Mutations in a minibinder against N-formylglutamate amidohydrolase

The starting design is a 70-residue, four-helix minibinder modelled against N-formylglutamate amidohydrolase from Verrucomicrobiales.

Target sequence: MIPLLFSCEHATCAVPEAWRDLFRGHEETVESPEGWEPGALNLAQGFAIKLRIPLAHGDVTRLLIDLDAAGEERWSRFSATLTDAQRTKLIERHETKHHDVLCARATELLRHVPAVVHLMVHTTPDDSGAVVLETSSPDTPAARWADTWAHLLRQNPEPLRVETRTATLPAPTASLRLFFGPAAYSALALRVSQSFFLEGRPWRWEKLKKHLADTLAATAKELTVSQESPSSPQY

Starting binder sequence: MKKKEISKEEGKLLLEAYIELAKEDGYEEVIEDLDGDYEPVLNFIIDYFGYTRKLKKDLLEEYEELKKSQ

In silico complex, binder last:
């Protein structure tokens, strides 16, 4: 069994109808990279299909509530003026729901594997042309996945800028690590430059997506001891 | 996600531009891998054209330039 949990928090720039007035006259800002991470959902869905693993993703613009943040950092200049009651509704509807899906899926994985690796999928609005793999610590299962994946990515005959680094990961990882413990849960964030498609070359994005999915599948094969046991539970 | 609508004619032109510019850029294998299933590509282009009008404009302008260079 592949021990991967997938998420994509900044998947959309959608604004629910009840909150549309907050953004009136600012629709271009909400649709820009300020409001979401273009390409991230498209990439994450490709991973989910390739590996046959479900994806948990955000359903609103981060300008309404930022699923990667905690405390006051959840709120943008557009949502900072909301009442406590409105903020509680947004947390319950979007943040708590997303966290509960991740917890439920991680719980089910942990019935079959000793540890879960949480892959978070992001894109960045820079022009670096980089693929970046971030982990919070070098001695975790997620760090081993990041290192193996980066190694396979660097074996591409065409040049690809691949970086690994230690970084503070988004807020969902802190709460999940607290809930499951560091032995059972670790995370890595994939960050891919949007330059692969924003420079008018979307076929380069298609090629990169295939390469990322293929090398992720190869990473999973290398790091998961093959096999479901043929010994089923007796009876 | 907010969906933009385009005409059938614009969709065909965008796909034509994608295919021909990809071939010109040396990415023919991407086109071959699609094997006639272009709807995911069109949906991707529509999503990002809705984000940046620049991508649509750039594709169509470059395709016009490619046609003139023949």
């Amino acid at each position: 069994m592949i021990p991967l949990l997938f998420s994509c928090e900044h998947a959309t720039c959608a604004v629910p109808e009840a909150w549309r007035d907050l953004f009136r006259g600012h629709e271009e800002t909400v649709e820009s990279p300020e409001g979401w991470e273009p390409g991230a959902l498209n990439l994450a869905q490709g991973f989910a299909i390739k590996l046959r693993i479900p994806l948990a993703h955000g359903d609103v613009t981060r300008l309404l509530i930022d699923l990667d943040a905690a405390g006051e950092e959840r709120w943008s200049r557009f949502s900072a003026t909301l009442t406590d009651a409105q903020r509680t509704k947004l947390i319950e509807r979007h943040e708590t729901k997303h966290h509960d899906v991740l917890c439920a899926r991680a719980t089910e994985l942990l019935r079959h594997v000793p540890a879960v690796v949480h892959l978070m999928v992001h894109t960045t609005p820079d022009d670096s042309g980089a693929v970046v793999l971030e982990t919070s610590s070098p001695d975790t299962p997620a760090a081993r996945w990041a290192d193996t994946w980066a190694h396979l990515l660097r074996q591409n005959p065409e040049p690809l800028r691949v970086e690994t680094r230690t970084a503070t990961l988004p807020a969902p990882t802190a709460s999940l690590r607290l809930f499951f413990g560091p032995a059972a849960y670790s995370a890595l964030a994939l960050r891919v430059s949007q330059s692969f498609f924003l420079e008018g070359r979307p076929w380069r994005w298609e090629k990169l997506k295939k390469h990322l999915a293929d090398t992720l599948a190869a990473t999973a094969k290398e790091l998961t001891v093959s096999q479901e046991s043929p010994s089923s539970p007796q009876y | 996600m907010k969906k933009k609508e385009i005409s059938k004619e614009e969709g065909k032109l965008l796909l034509e531009a994608y295919i021909e510019l990809a071939k010109e850029d040396g990415y023919e294998e991407v086109i071959e891998d699609l094997d006639g299933d272009y709807e995911p590509v069109l949906n991707f282009i529509i999503d990002y054209f809705g984000y940046t009008r620049k991508l649509k404009k750039d594709l169509l302008e470059e395709y016009e330039e490619l046609k003139k260079s023949q």

The binder surrounds the target's Trp203 with Tyr18, Leu21, Ala22 and Asp25 from helix 1, Tyr27 from helix 2 and Leu59 from helix 4. Its helix 3 lays Phe44, Tyr48 and Tyr51 across the target surface around Phe197 and Leu198. Salt bridges link the binder's Lys4, Asp25, Glu29 and Glu62 to the target's Glu31, Arg204, Lys207 and Arg201, respectively.

All structures are computed, and each effect comes from comparing predicted interfaces rather than from measurement. Every round mutates the best design so far and is judged against it.

Round 1. K2R+Y27F+Y51Q alters Lys2, which has no steady target contact, Tyr27, which lies against the target's Trp203, Arg204 and Lys207, and Tyr51, which meets its Pro33, Pro38 and Leu198. Predicted binding drops sharply. Arg2 stays free and Phe27 keeps the same partners, but Gln51 moves to the target's Cys13 and Trp36. The binder shifts, losing its Glu29 salt bridge and the contact of its Phe44 with the target's Phe197. Removing the ring at 51 may be responsible, although it is not tested alone.

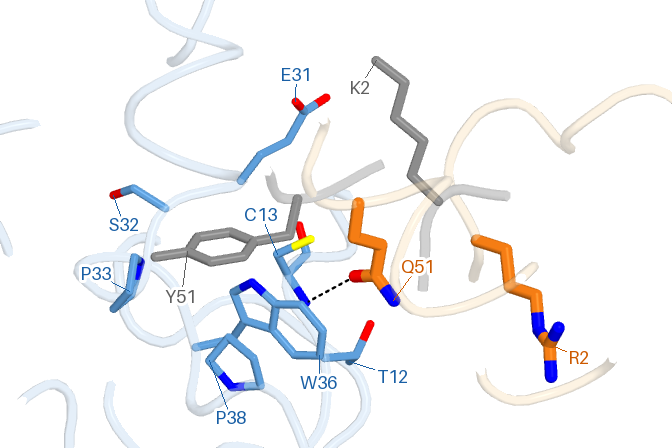
Y51Q and K2R near the target's Cys13, Pro33, Trp36 and Pro38, with old side chains gray, new ones orange and target residues blue. Only one of the repeated predictions is pictured each time, with dashes for its possible hydrogen bonds; the text goes by what most predictions agree on, which may be fewer bonds.

Round 2. F44I+E62R replaces Phe44, seated among the target's Asn42, Phe197, Pro202 and Trp205, and Glu62, paired with its Arg201. Computed affinity decreases greatly, and the binder has no reliable placement. Isoleucine probably covers less of the patch than an aromatic ring, while Arg62 would face a like charge.

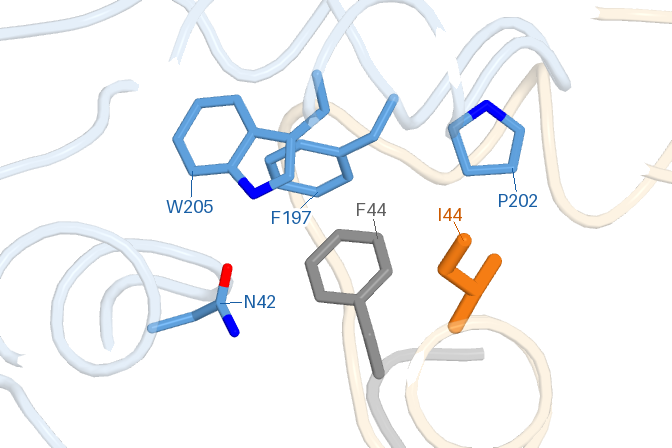
F44I beside the target's Asn42, Phe197, Pro202 and Trp205.

Round 3. E29L+F44L+E62P changes the same Phe44 and Glu62, plus Glu29, the partner of the target's Lys207. Contact with the target is expected to weaken greatly, with no dependable bound arrangement. Loss of the ring, loss of both acidic groups and a proline within helix 4 are all plausible causes.

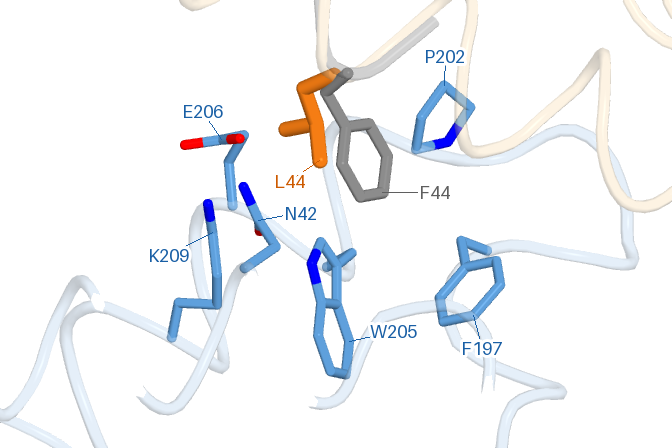
F44L beside the target's Asn42, Phe197, Pro202 and Trp205.

Round 4. M1N+Y18F+Y27I affects Met1, which touches the target's Trp36, and Tyr18 and Tyr27, which flank its Trp203. The binder is predicted to stick much less tightly, and its position becomes uncertain. Isoleucine may be a poor substitute for the flat ring at 27, but the other mutations could contribute.

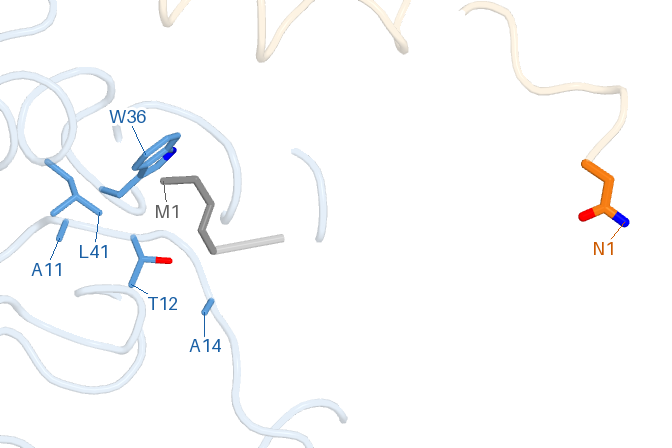
M1N near the target's Thr12, Trp36 and Leu41.

Round 5. E29Q+L59S neutralizes Glu29, opposite the target's Lys207, and shortens Leu59, which rests against its Trp203. The complex is expected to form far less readily, and no trustworthy pose emerges. Glutamine cannot form a salt bridge, and small, polar serine probably leaves the tryptophan less covered. The starting design remains the best so far.

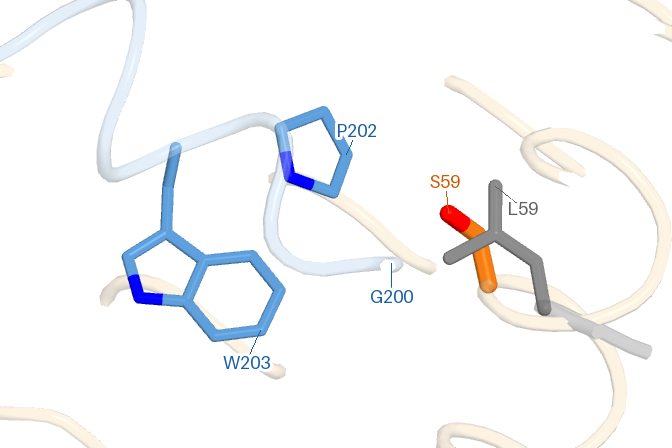
L59S near the target's Gly200, Pro202 and Trp203.

Round 6. Y48W+L59Y enlarges Tyr48, which contacts the target's Phe197, and Leu59, beside its Trp203. Predicted binding rises, and both mutations are carried forward. Trp48 now also reaches the target's Pro38, and Tyr59 its Pro202. The pose shifts, with the binder's Tyr51 leaving the target's Pro38 and meeting Cys13. The larger rings may bury more nonpolar surface, though their separate shares are unknown.

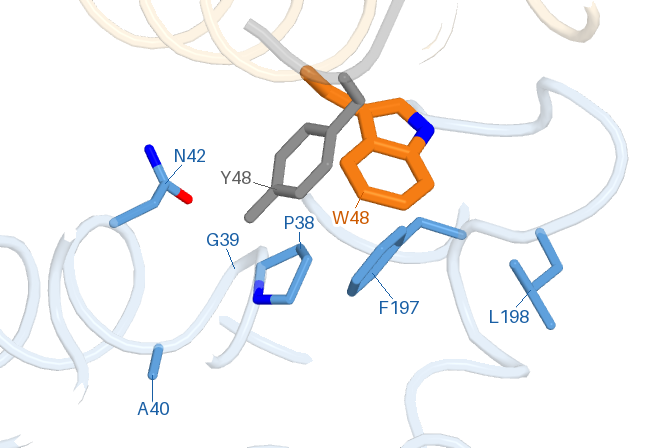
Y48W beside the target's Pro38, Phe197 and Leu198.

Round 7. M1A+L21M+D33A changes Met1, now only grazing the target's Cys13, Ala14 and Val15, Leu21, against its Trp203, and Asp33, against its Lys210. Computed affinity decreases. Met21 still touches the tryptophan, but neither alanine holds a steady contact. Losing an acid near a lysine, or introducing the more flexible methionine, could explain the decline.

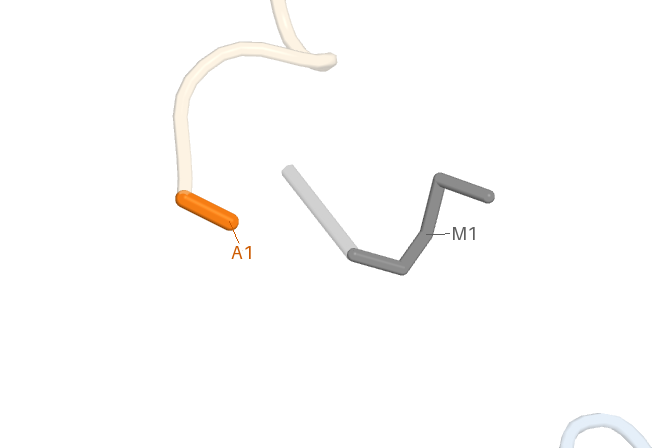
M1A, with no target residue close enough to be drawn.

Round 8. Y18R+A22V+D25S alters Tyr18, Ala22 and Asp25, all contacting the target's Trp203. Asp25 also hydrogen-bonds to it and pairs with the target's Arg204. The modelled association weakens greatly, leaving the binder without a settled position. The mutations remove an acid and add a base near the target's arginines, which is probably unfavorable, and valine may crowd the tryptophan.

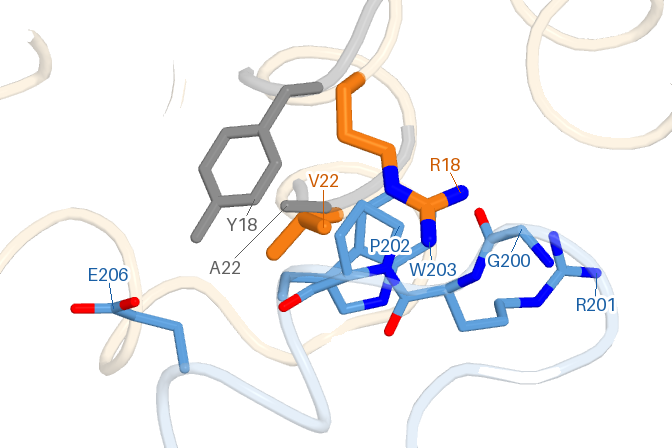
Y18R and A22V near the target's Arg201, Pro202 and Trp203.

Round 9. V41I+W48Y+Y51N modifies helix 3, where Val41 brushes the target's Glu206, Trp48 meets its Pro38 and Phe197, and Tyr51 lies against its Cys13, Glu31 and Trp36. The binder is predicted to hold far less tightly and cannot be placed with confidence. As in round 1, a polar amide replaces the ring at 51, which suggests, without isolating the effect, that this ring matters.

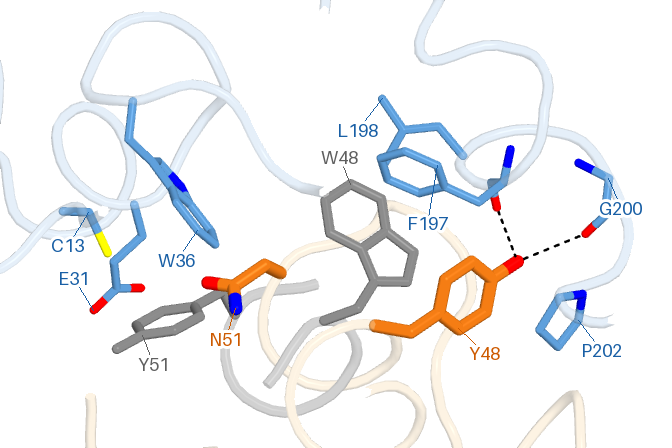
W48Y and Y51N near the target's Cys13, Trp36, Phe197 and Pro202.

Round 10. L21K+A22L+L55I changes Leu21 and Ala22, both against the target's Trp203, and Leu55, which currently has no steady contact. The complex is expected to form much less readily, and its geometry is unresolved. Lysine brings charge to a nonpolar contact, and leucine, like valine before it, may be too bulky at 22.

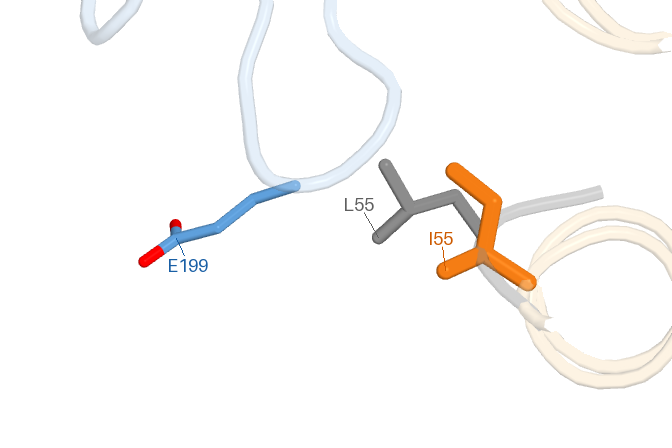
L55I near the target's Glu199.

Round 11. Y18R+L34P+P40V replaces Tyr18, against the target's Pro202 and Trp203, Leu34, against its Glu206, and Pro40, which lacks a steady contact. Predicted binding falls steeply, with no convincing docked structure. Arginine again displaces the ring at 18, but a proline in helix 2 could also distort the binder itself.

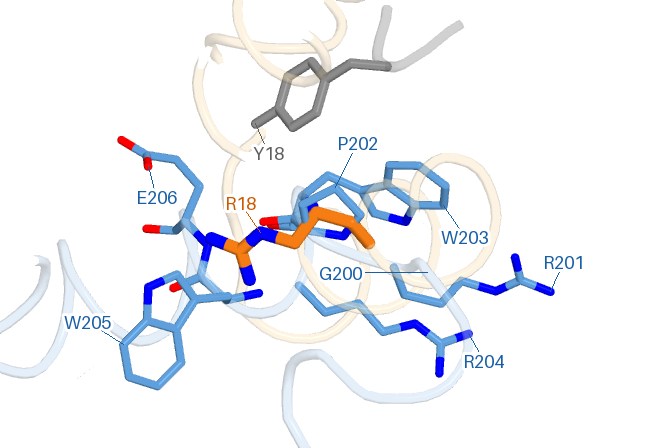
Y18R near the target's Arg201, Pro202, Trp203 and Arg204.

Round 12. W48Y+T52H+Y59F changes Trp48, on the target's Pro38 and Phe197, Tyr59, on its Pro202 and Trp203, and the loop residue Thr52, which makes no steady contact. Computed affinity increases, and this becomes the best design so far. Tyr48 contacts the target's Phe197 and Pro202 and hydrogen-bonds to the backbone of Phe197 and Gly200. His52 reaches the target's Leu198 and Phe59 keeps Trp203, while the binder's Val30 loses its contacts. The new bonds and the histidine contact plausibly outweigh that loss. Tyr48 lacks these bonds in the starting design, so its value appears to depend on its surroundings.

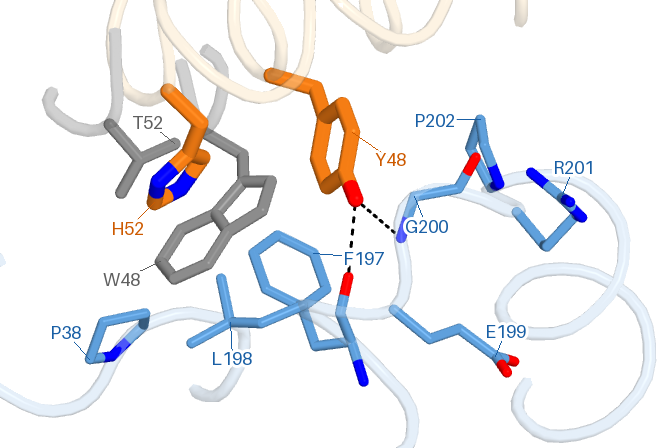
W48Y and T52H beside the target's Phe197, Leu198, Gly200 and Pro202.

Round 13. Y18W+F44T enlarges Tyr18, beside the target's Pro202 and Trp203, and shrinks Phe44, among its Asn42, Phe197, Pro202 and Trp205. The interaction is expected to weaken greatly. Trp18 adds the target's Glu206 to its partners, and Thr44 hydrogen-bonds to the target's Asn42, Glu206 and Lys209 but abandons the nonpolar patch. The binder's Tyr27, Val30 and Asp33 also gain contacts. These additions probably cannot replace the burial of Phe44, consistent with rounds 2 and 3.

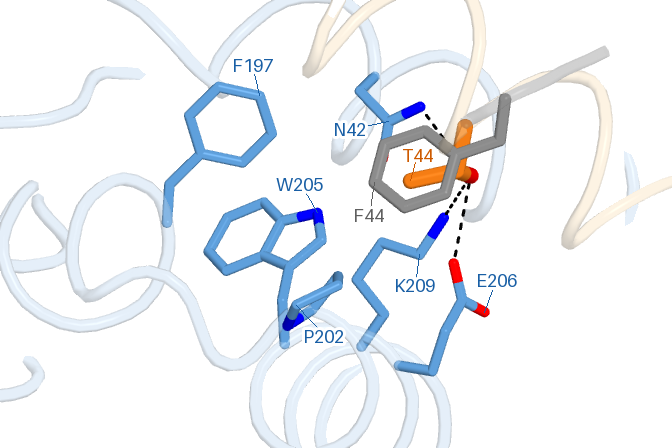
F44T among the target's Asn42, Phe197, Pro202, Glu206 and Lys209.

Round 14. K2S+R53P+F59L changes Lys2 and Arg53, neither steadily touching the target, and Phe59, against its Trp203. The binder is predicted to stick more tightly, and these mutations are carried forward. Ser2 grazes the target's Glu31, Pro53 makes no steady contact and Leu59 keeps Trp203. The binder's Phe49, Tyr51 and Leu55 gain contacts with the target's Pro202, Glu31 and Gly200, respectively. The contacts at the mutated sites do not explain the gain, but proline at the start of helix 4, where helices tolerate it well, may settle the neighboring residues.

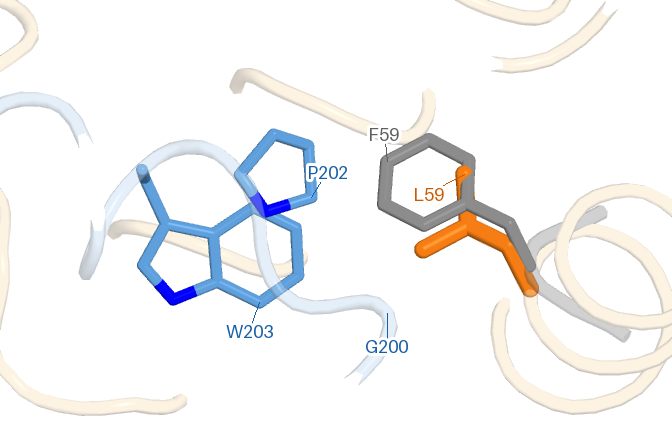
F59L beside the target's Gly200, Pro202 and Trp203.

Round 15. D25E+Y27G+Y48D alters Asp25 and Tyr27, both engaging the target's Trp203 and Arg204, and Tyr48, bonded to the backbone of its Phe197 and Gly200. The complex is expected to form far less readily, with no reliable pose. Stripping both rings probably removes much of the packing, and aspartate is likely too short for the backbone bonds of Tyr48.

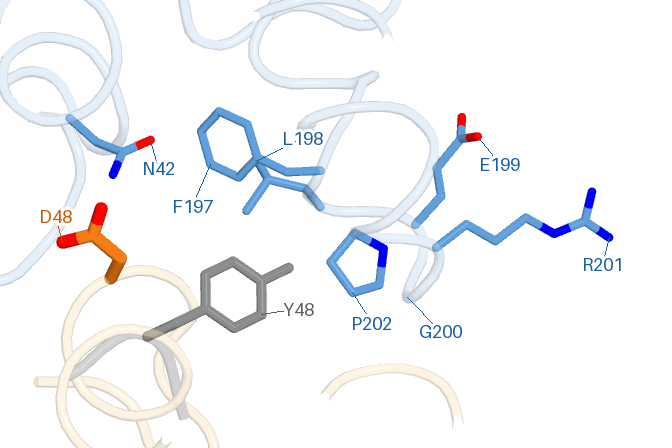
Y48D near the target's Phe197, Gly200 and Pro202.

The best design overall comes from round 14, with a confidently modelled interface and far better predicted binding than the start. Because positions 48 and 59 return to their original residues, it differs from the start only by K2S+T52H+R53P.

Final binder sequence: MSKKEISKEEGKLLLEAYIELAKEDGYEEVIEDLDGDYEPVLNFIIDYFGYHPKLKKDLLEEYEELKKSQ

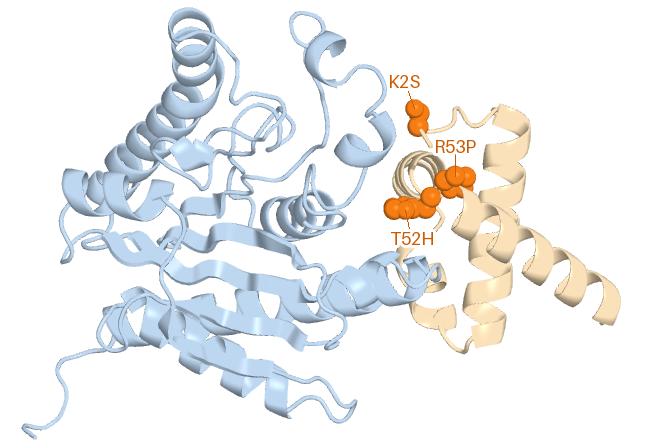
The final complex, with the target pale blue, the binder pale orange and side chains that differ from the start as orange spheres.

The predictions favor a binder that encloses the target's Trp203 and covers its Phe197 and Pro202, although no mutation is tested alone. Around the tryptophan, they favor tyrosines at binder positions 18 and 27, leucine at 21, a small alanine at 22 and a sizeable hydrophobic residue at 59, where leucine, phenylalanine and tyrosine all appear in improved designs. On helix 3, they favor Phe44, Tyr51 and an aromatic residue at 48, with tyrosine able to bond to the target's backbone. His52 adds contact with the target's Leu198, and Ser2 and Pro53 accompany the best result. The binder's Asp25, Glu29 and Glu62 complement the target's Arg204, Lys207 and Arg201.

The predictions disfavor designs that trade the interface rings for aliphatic, small or polar side chains, even when new hydrogen bonds result. They also argue against added bulk at 22, positive charge at 18 or 21, removal of the paired acids and proline in the body of a helix.